Student: Which surface of the target, chloramphenicol phosphotransferase from Gloeocapsopsis dulcis, does this minibinder cover?

Target: MLIILNGVPNAGKTSVAKVIQAKIPNTVHLEVDALRNMYAWMPIEDAIHIALENAKSIIPNFLHRGMNVVIDYPLDPYWHSYLVNDLPEGIKVQTFTLRPRLDVVTKTRGEREISSELSERIRYLYATNMNDPSLGVFIDNSELTANETAGILLEEMGLDV

Starting binder: QKPIDYLVAFAFINKLKGFLREKGLITKVKNEEDFKKYSKLFFKSFPEFKPLIDIDDPEHLKFYWKQWNTPF

Backbone model:
């Protein structure tokens, strides 16, 4: 099964992905930043395209071996469509978008600093992409830990662990 | 000098990317000069943005190019 964790910066995607990997046996956490780190800076549209193209090539190799894959990355509807289209037939795909309340996600959390520019960008995304039903099942994790959030996702997938 | 409206900037970048994707031109934008050129092409189709986006101001151009290259 391919599990896609979407959300704006500071939504908690990576922490939830790590919990899912730890709870579901034989599961890969595919870190898109690791694919990005293989090459030097380039214009973002090219950089994202290469990273997601490589992810799409790698994912079937794990799934064919009976492994699950969890991938976390902030995706708009265009890049989400790119990621899920042209995957081999028979791949089960589930997308979740972590959507905490705006006042929660625009605050500084852990080591992540929230600039005025990033805060305004998150507000823009909440008025646009975070309302698009193509981005899967939306989860309000404002008051949830990563473990509690992962538990809800596992239940939604019919995986009681 | 008029400050940049962040919401107008984000709407501009989002619509510009959609426009260039539809035309198959998005991968042609390799640098700031290309970005300026294709922004001007965009203004021919979306003239409502032209008075809101000062693409000829070097500091504004740098800001919009940064937004083009900012993930999410």
């Amino acid at each position: 099964m391919l599990i896609i964790l979407n959300g704006v910066p500071n939504a908690g995607k990576t922490s939830v992905a790590k919990v899912i990997q730890a709870k579901i046996p034989n599961t890969v956490h595919l870190e898109v930043d690791a694919l990005r780190n293989m090459y030097a800076w380039m214009p973002i549209e090219d950089a994202i395209h290469i990273a997601l193209e490589n992810a799409k090539s790698i994912i079937p190799n794990f799934l064919h071996r009976g492994m699950n894959v969890v991938i976390d990355y902030p995706l708009d509807p265009y890049w989400h469509s790119y990621l899920v289209n042209d995957l081999p037939e028979g791949i089960k795909v589930q997308t979740f978008t972590l959507r905490p309340r705006l006042d929660v996600v625009t605050k500084t959390r852990g080591e992540r600093e929230i600039s005025s520019e990033l805060s305004e960008r998150i507000r823009y995304l909440y008025a646009t992409n975070m309302n698009d039903p193509s981005l899967g099942v939306f989860i309000d994790n404002s008051e949830l830990t990563a473990n509690e959030t992962a538990g809800i996702l596992l239940e939604e997938m019919g995986l009681d662990v | 000098q008029k400050p940049i409206d962040y919401l107008v900037a984000f709407a501009f970048i989002n619509k510009l990317k959609g426009f260039l994707r539809e035309k198959g031109l998005i991968t042609k934008v390799k640098n700031e000069e290309d970005f300026k050129k294709y922004s001007k092409l965009f203004f021919k189709s979306f003239p409502e943005f032209k008075p809101l986006i000062d693409i000829d101001d070097p500091e504004h151009l740098k800001f919009y190019w940064k937004q083009w290259n900012t993930p999410f």

Tutor: It covers acidic E45 and D46, a helix bearing E117, R121 and Y124, and a nonpolar patch around P9 and P74. Every structure and outcome here is predicted, and none is measured.

Student: Suppose the first trial introduces I26M/N69S/F72L into the binder. What happens to binding?

Tutor: It is predicted to weaken greatly, with no reliable bound arrangement. Originally, I26 rests against target E45, N69 hydrogen-bonds to target I44's backbone, and F72 fills the nonpolar patch. Leucine may fill it poorly, but the replacements aren't separated.

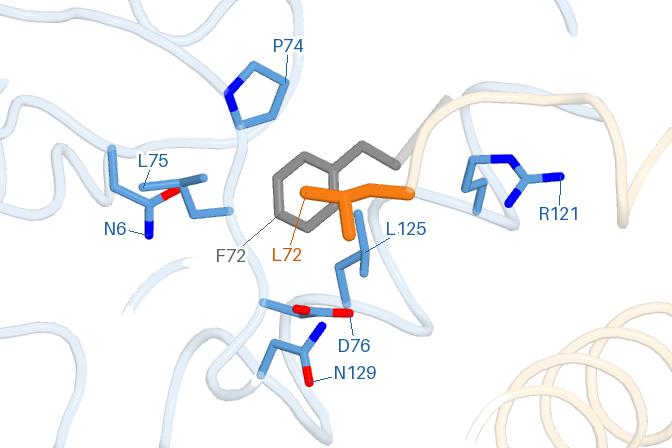
F72L near target P74, L75 and L125, with the old side chain gray, the new one orange and target residues blue. In every panel, a dashed line is a polar contact in that particular model; some don't hold up in repeat predictions, and the text doesn't count them.

Student: Does A11L/R21K/F72L retain less affinity than the baseline, our best design so far?

Tutor: Yes, far less is predicted, and its placement is uncertain. Besides shrinking F72, it enlarges A11 beside target Y124 and alters R21's salt-bridge partnership with target E45. Sharing F72L with the previous trial makes that replacement a suspect.

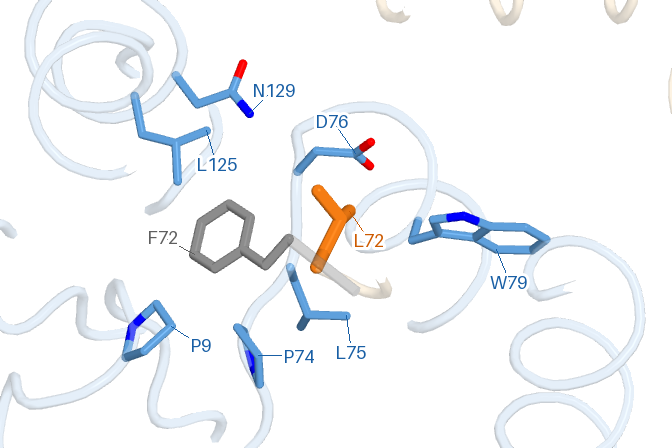
F72L overlaid on the earlier pose, near target P9, P74 and L125.

Student: Would you expect T27S/T70I to loosen the hold?

Tutor: No, the modelled hold tightens, making this the baseline. Loop position 27 still grazes target D46, and 70 still lies against target R121, whose aliphatic stem may suit isoleucine. Binder N14 and W65 gain contact with target Y124 and P43 respectively, while binder N69 leaves target W41.

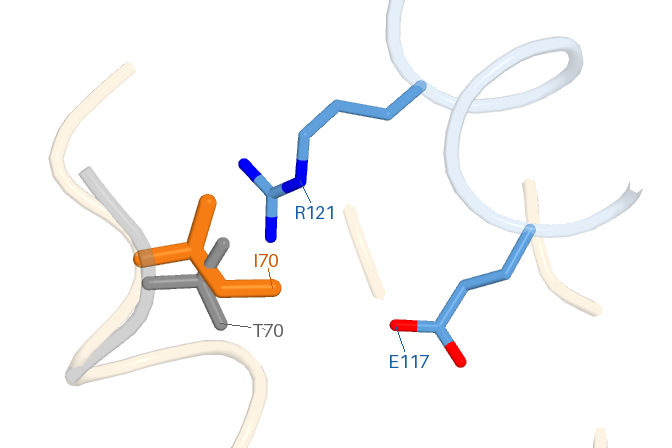
T70I beside target E117 and R121.

Student: How would you classify A11E?

Tutor: As affinity-enhancing in the prediction, so it is carried forward. Both alanine and glutamate only brush target Y124 from the first helix, so contacts don't explain the gain.

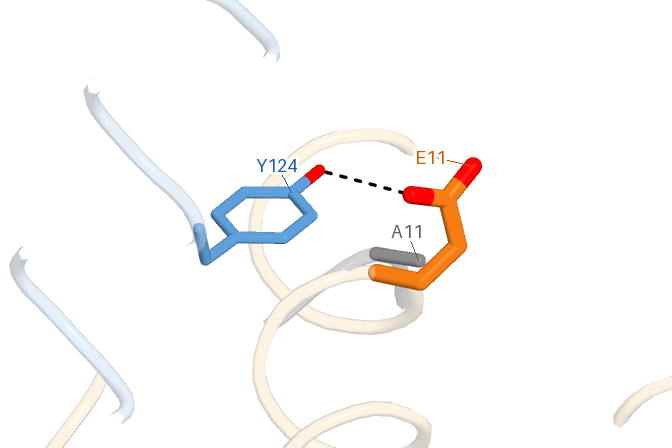
A11E beside target Y124.

Student: Say what P71Q does to the interaction.

Tutor: It loosens the predicted interaction sharply, leaving no dependable pose. Binder P71 sits against target I44, and its ring may steady the terminal loop in this baseline.

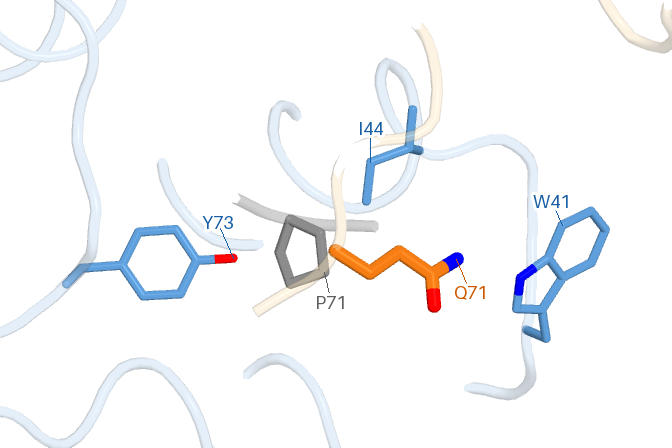
P71Q near target W41, I44 and Y73.

Student: Suppose we introduce E22K/K40E. What happens?

Tutor: Probably little change, and the baseline stands. These positions, in the first and second helices, make no lasting target contact with either charge.

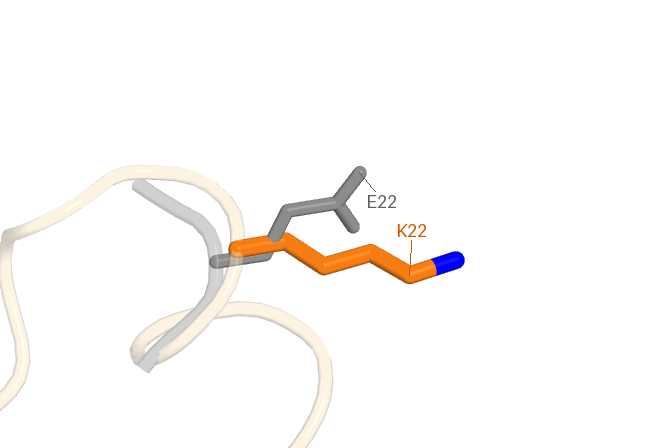
E22K, with no target residue close enough to draw.

Student: Does N14F/W68Y/P71Q retain less affinity?

Tutor: Yes, much less is expected, with no convincing complex. It removes N14's hydrogen bond to target Y124, shrinks the ring touching target E45, and removes the proline again. The blame can't be apportioned.

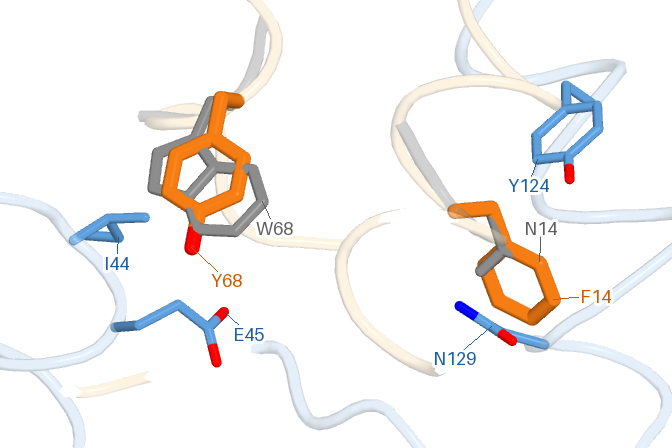
N14F/W68Y overlaid on the earlier pose, near target I44, E45 and Y124.

Student: Would you expect Q67W to loosen the hold?

Tutor: Yes, it loosens in the model. From the fourth helix, glutamine hydrogen-bonds to target E117 and R121. Tryptophan leans on both but bonds only to E117, suggesting that bulk can't replace an acceptor for arginine.

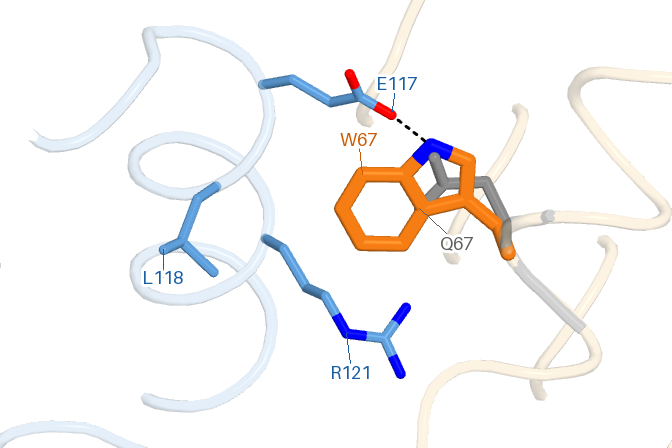
Q67W beside target E117, L118 and R121.

Student: How would you classify the reversion S27T?

Tutor: As affinity-reducing by prediction, so serine stays. Either residue only skims target D46, leaving the cause unclear, but this suggests serine contributed to the earlier paired gain.

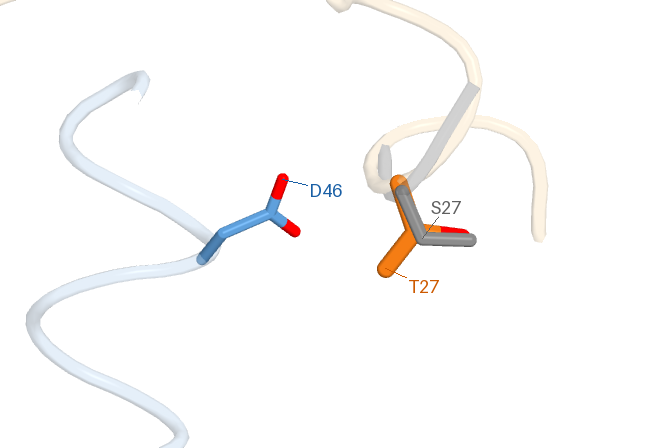
S27T beside target D46.

Student: Say what N14F/Q67W does.

Tutor: It greatly loosens the computed interaction, and no trustworthy pose emerges. The side chains that hydrogen-bond to target Y124 and R121 both go. Q67W is already unfavorable alone, and N14F appears to compound that here.

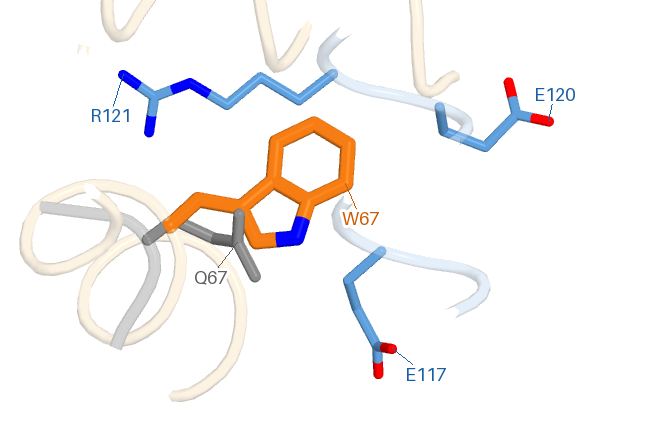
Q67W near target E117, E120 and R121.

Student: Suppose K30Q is introduced. What happens?

Tutor: Probably little changes, so the baseline keeps lysine. This loop residue's salt bridge with target D46 becomes a hydrogen bond, which apparently serves about as well.

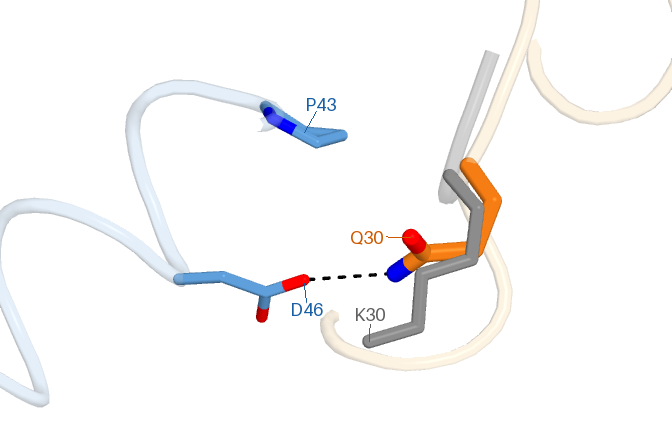
K30Q near target P43 and D46.

Student: Does N14F/G18D/P71Q retain less affinity?

Tutor: No, it is predicted to hold more, and becomes the baseline. Binder F14 trades a hydrogen bond for a broader fit against target R121, Y124 and L125. Binder Q71 reaches beyond target I44 to I48, Y73 and P74, hydrogen-bonding to Y73 and P74's backbone. Binder I70 gains a backbone bond to target R121, while F72 loses packing against target L118 and R121.

N14F and P71Q fare badly in the earlier variants, so context evidently matters. The new ingredient, D18, has no persistent target contact, and no replacement can take sole credit.

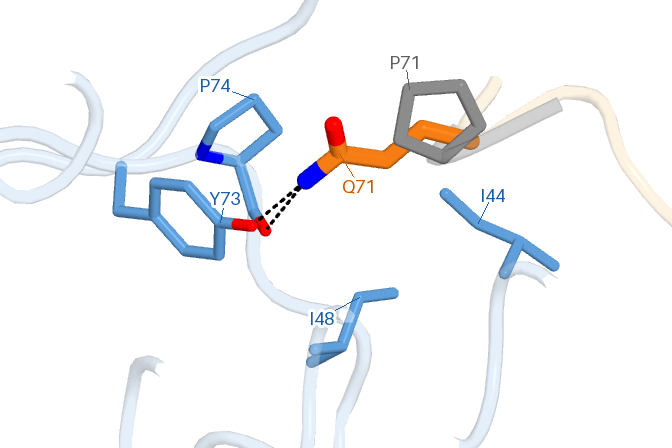
P71Q among target I44, I48, Y73 and P74.

Student: Would you expect R21L/F63V/K66R to loosen the hold?

Tutor: Yes, severely in the prediction, with no settled placement. Binder R21 now forms salt bridges with target E45 and D76, which leucine cannot do. That is a plausible cause, though F63 grazes target E117 and K66 pairs with its charge, and both change too.

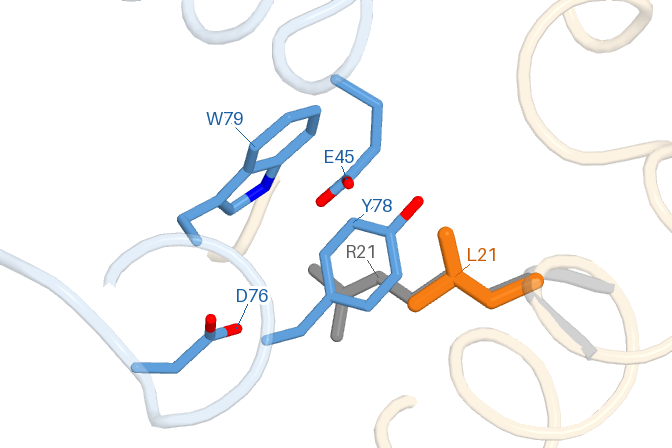
R21L overlaid on the earlier pose, near target E45, D76 and Y78.

Student: How would you classify F72N?

Tutor: As strongly affinity-reducing in the model, without a credible pose. The terminal phenylalanine nestles among target V8, P9, P74, L125 and M130. Small, polar asparagine presumably can't fill that greasy site.

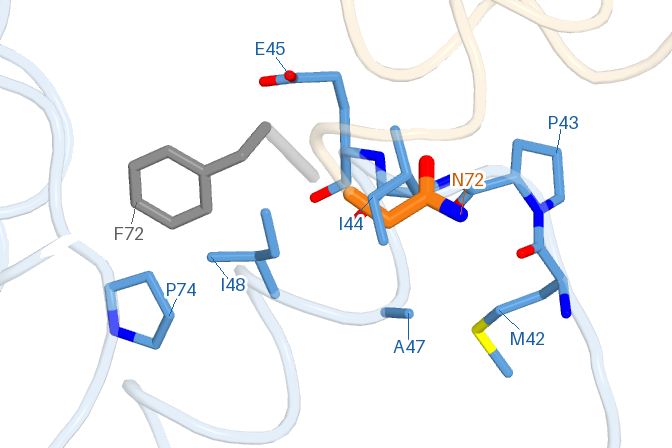
F72N overlaid on the earlier pose, near target I44, I48 and P74.

Student: Say what R21Y/W65Y/Q67K does.

Tutor: The predicted interaction loosens greatly, leaving the pose unresolved. Position 21 loses its charge, the ring against target P43 shrinks, and lysine replaces a hydrogen-bond partner of target R121 with a like charge. Any of these could matter.

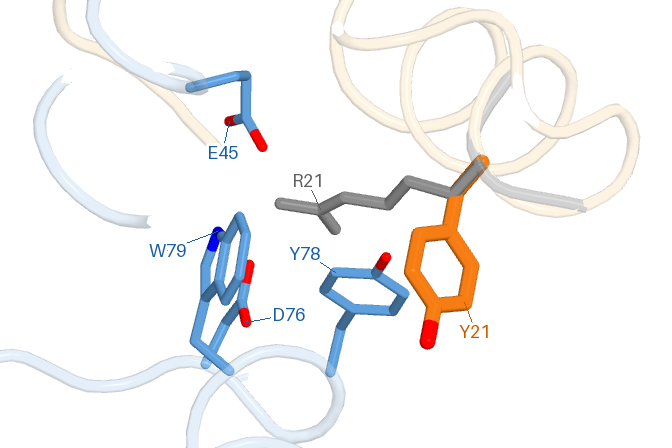
R21Y overlaid on the earlier pose, near target E45, D76 and Y78.

Student: Suppose we introduce F10Y/E11D/F14M. What happens?

Tutor: Binding would probably weaken greatly, with no well-defined complex. Binder F10 and F14 lie against target R121 and Y124, with E11 at the edge. Adding a hydroxyl and removing a ring may spoil that fit, though neither is tested alone.

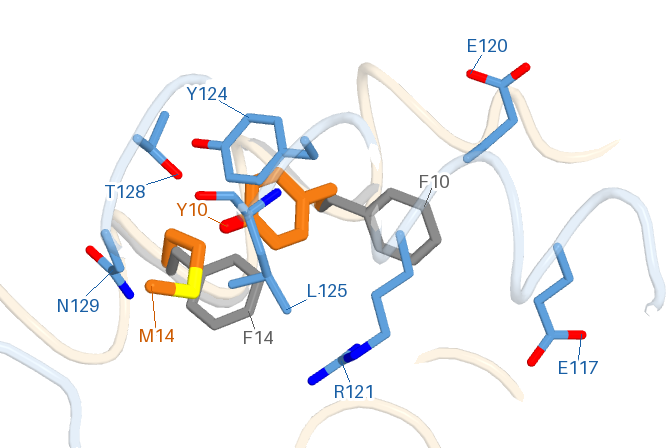
F10Y/F14M overlaid on the earlier pose, near target R121, Y124 and L125.

Student: Which design is best overall?

Tutor: The one carrying A11E/N14F/G18D/T27S/T70I/P71Q, predicted to bind far better than the start, with a confidently modelled interface.

Its sequence: QKPIDYLVAFEFIFKLKDFLREKGLISKVKNEEDFKKYSKLFFKSFPEFKPLIDIDDPEHLKFYWKQWNIQF

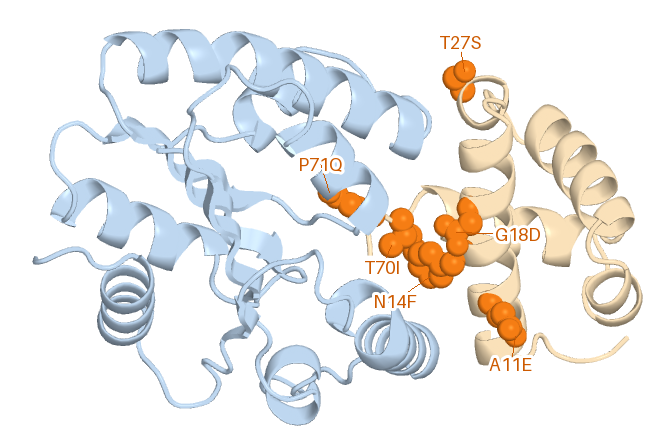
The final complex, with the target pale blue, the binder pale orange and side chains that differ from the start as orange spheres.

Student: What does this target want from a binder?

Tutor: The predictions favor an aromatic anchor, F72, in the target's nonpolar patch, and hydrogen-bonding Q67 facing target E117 and R121. The best design also lays F10 and F14 against target R121 and Y124, and meets the target's acids with positive K17, R21 and K66, though these aren't tested singly. Toward target D46, binder position 30 accepts lysine or glutamine. Binder S27 and E11 are favored for unclear reasons, while F14 and polar Q71 help only in the combination with D18.

The predictions argue against a small polar residue at 72 or tryptophan at 67, and every variant replacing R21 fares poorly, albeit alongside other changes. They also caution against judging a replacement apart from its partners.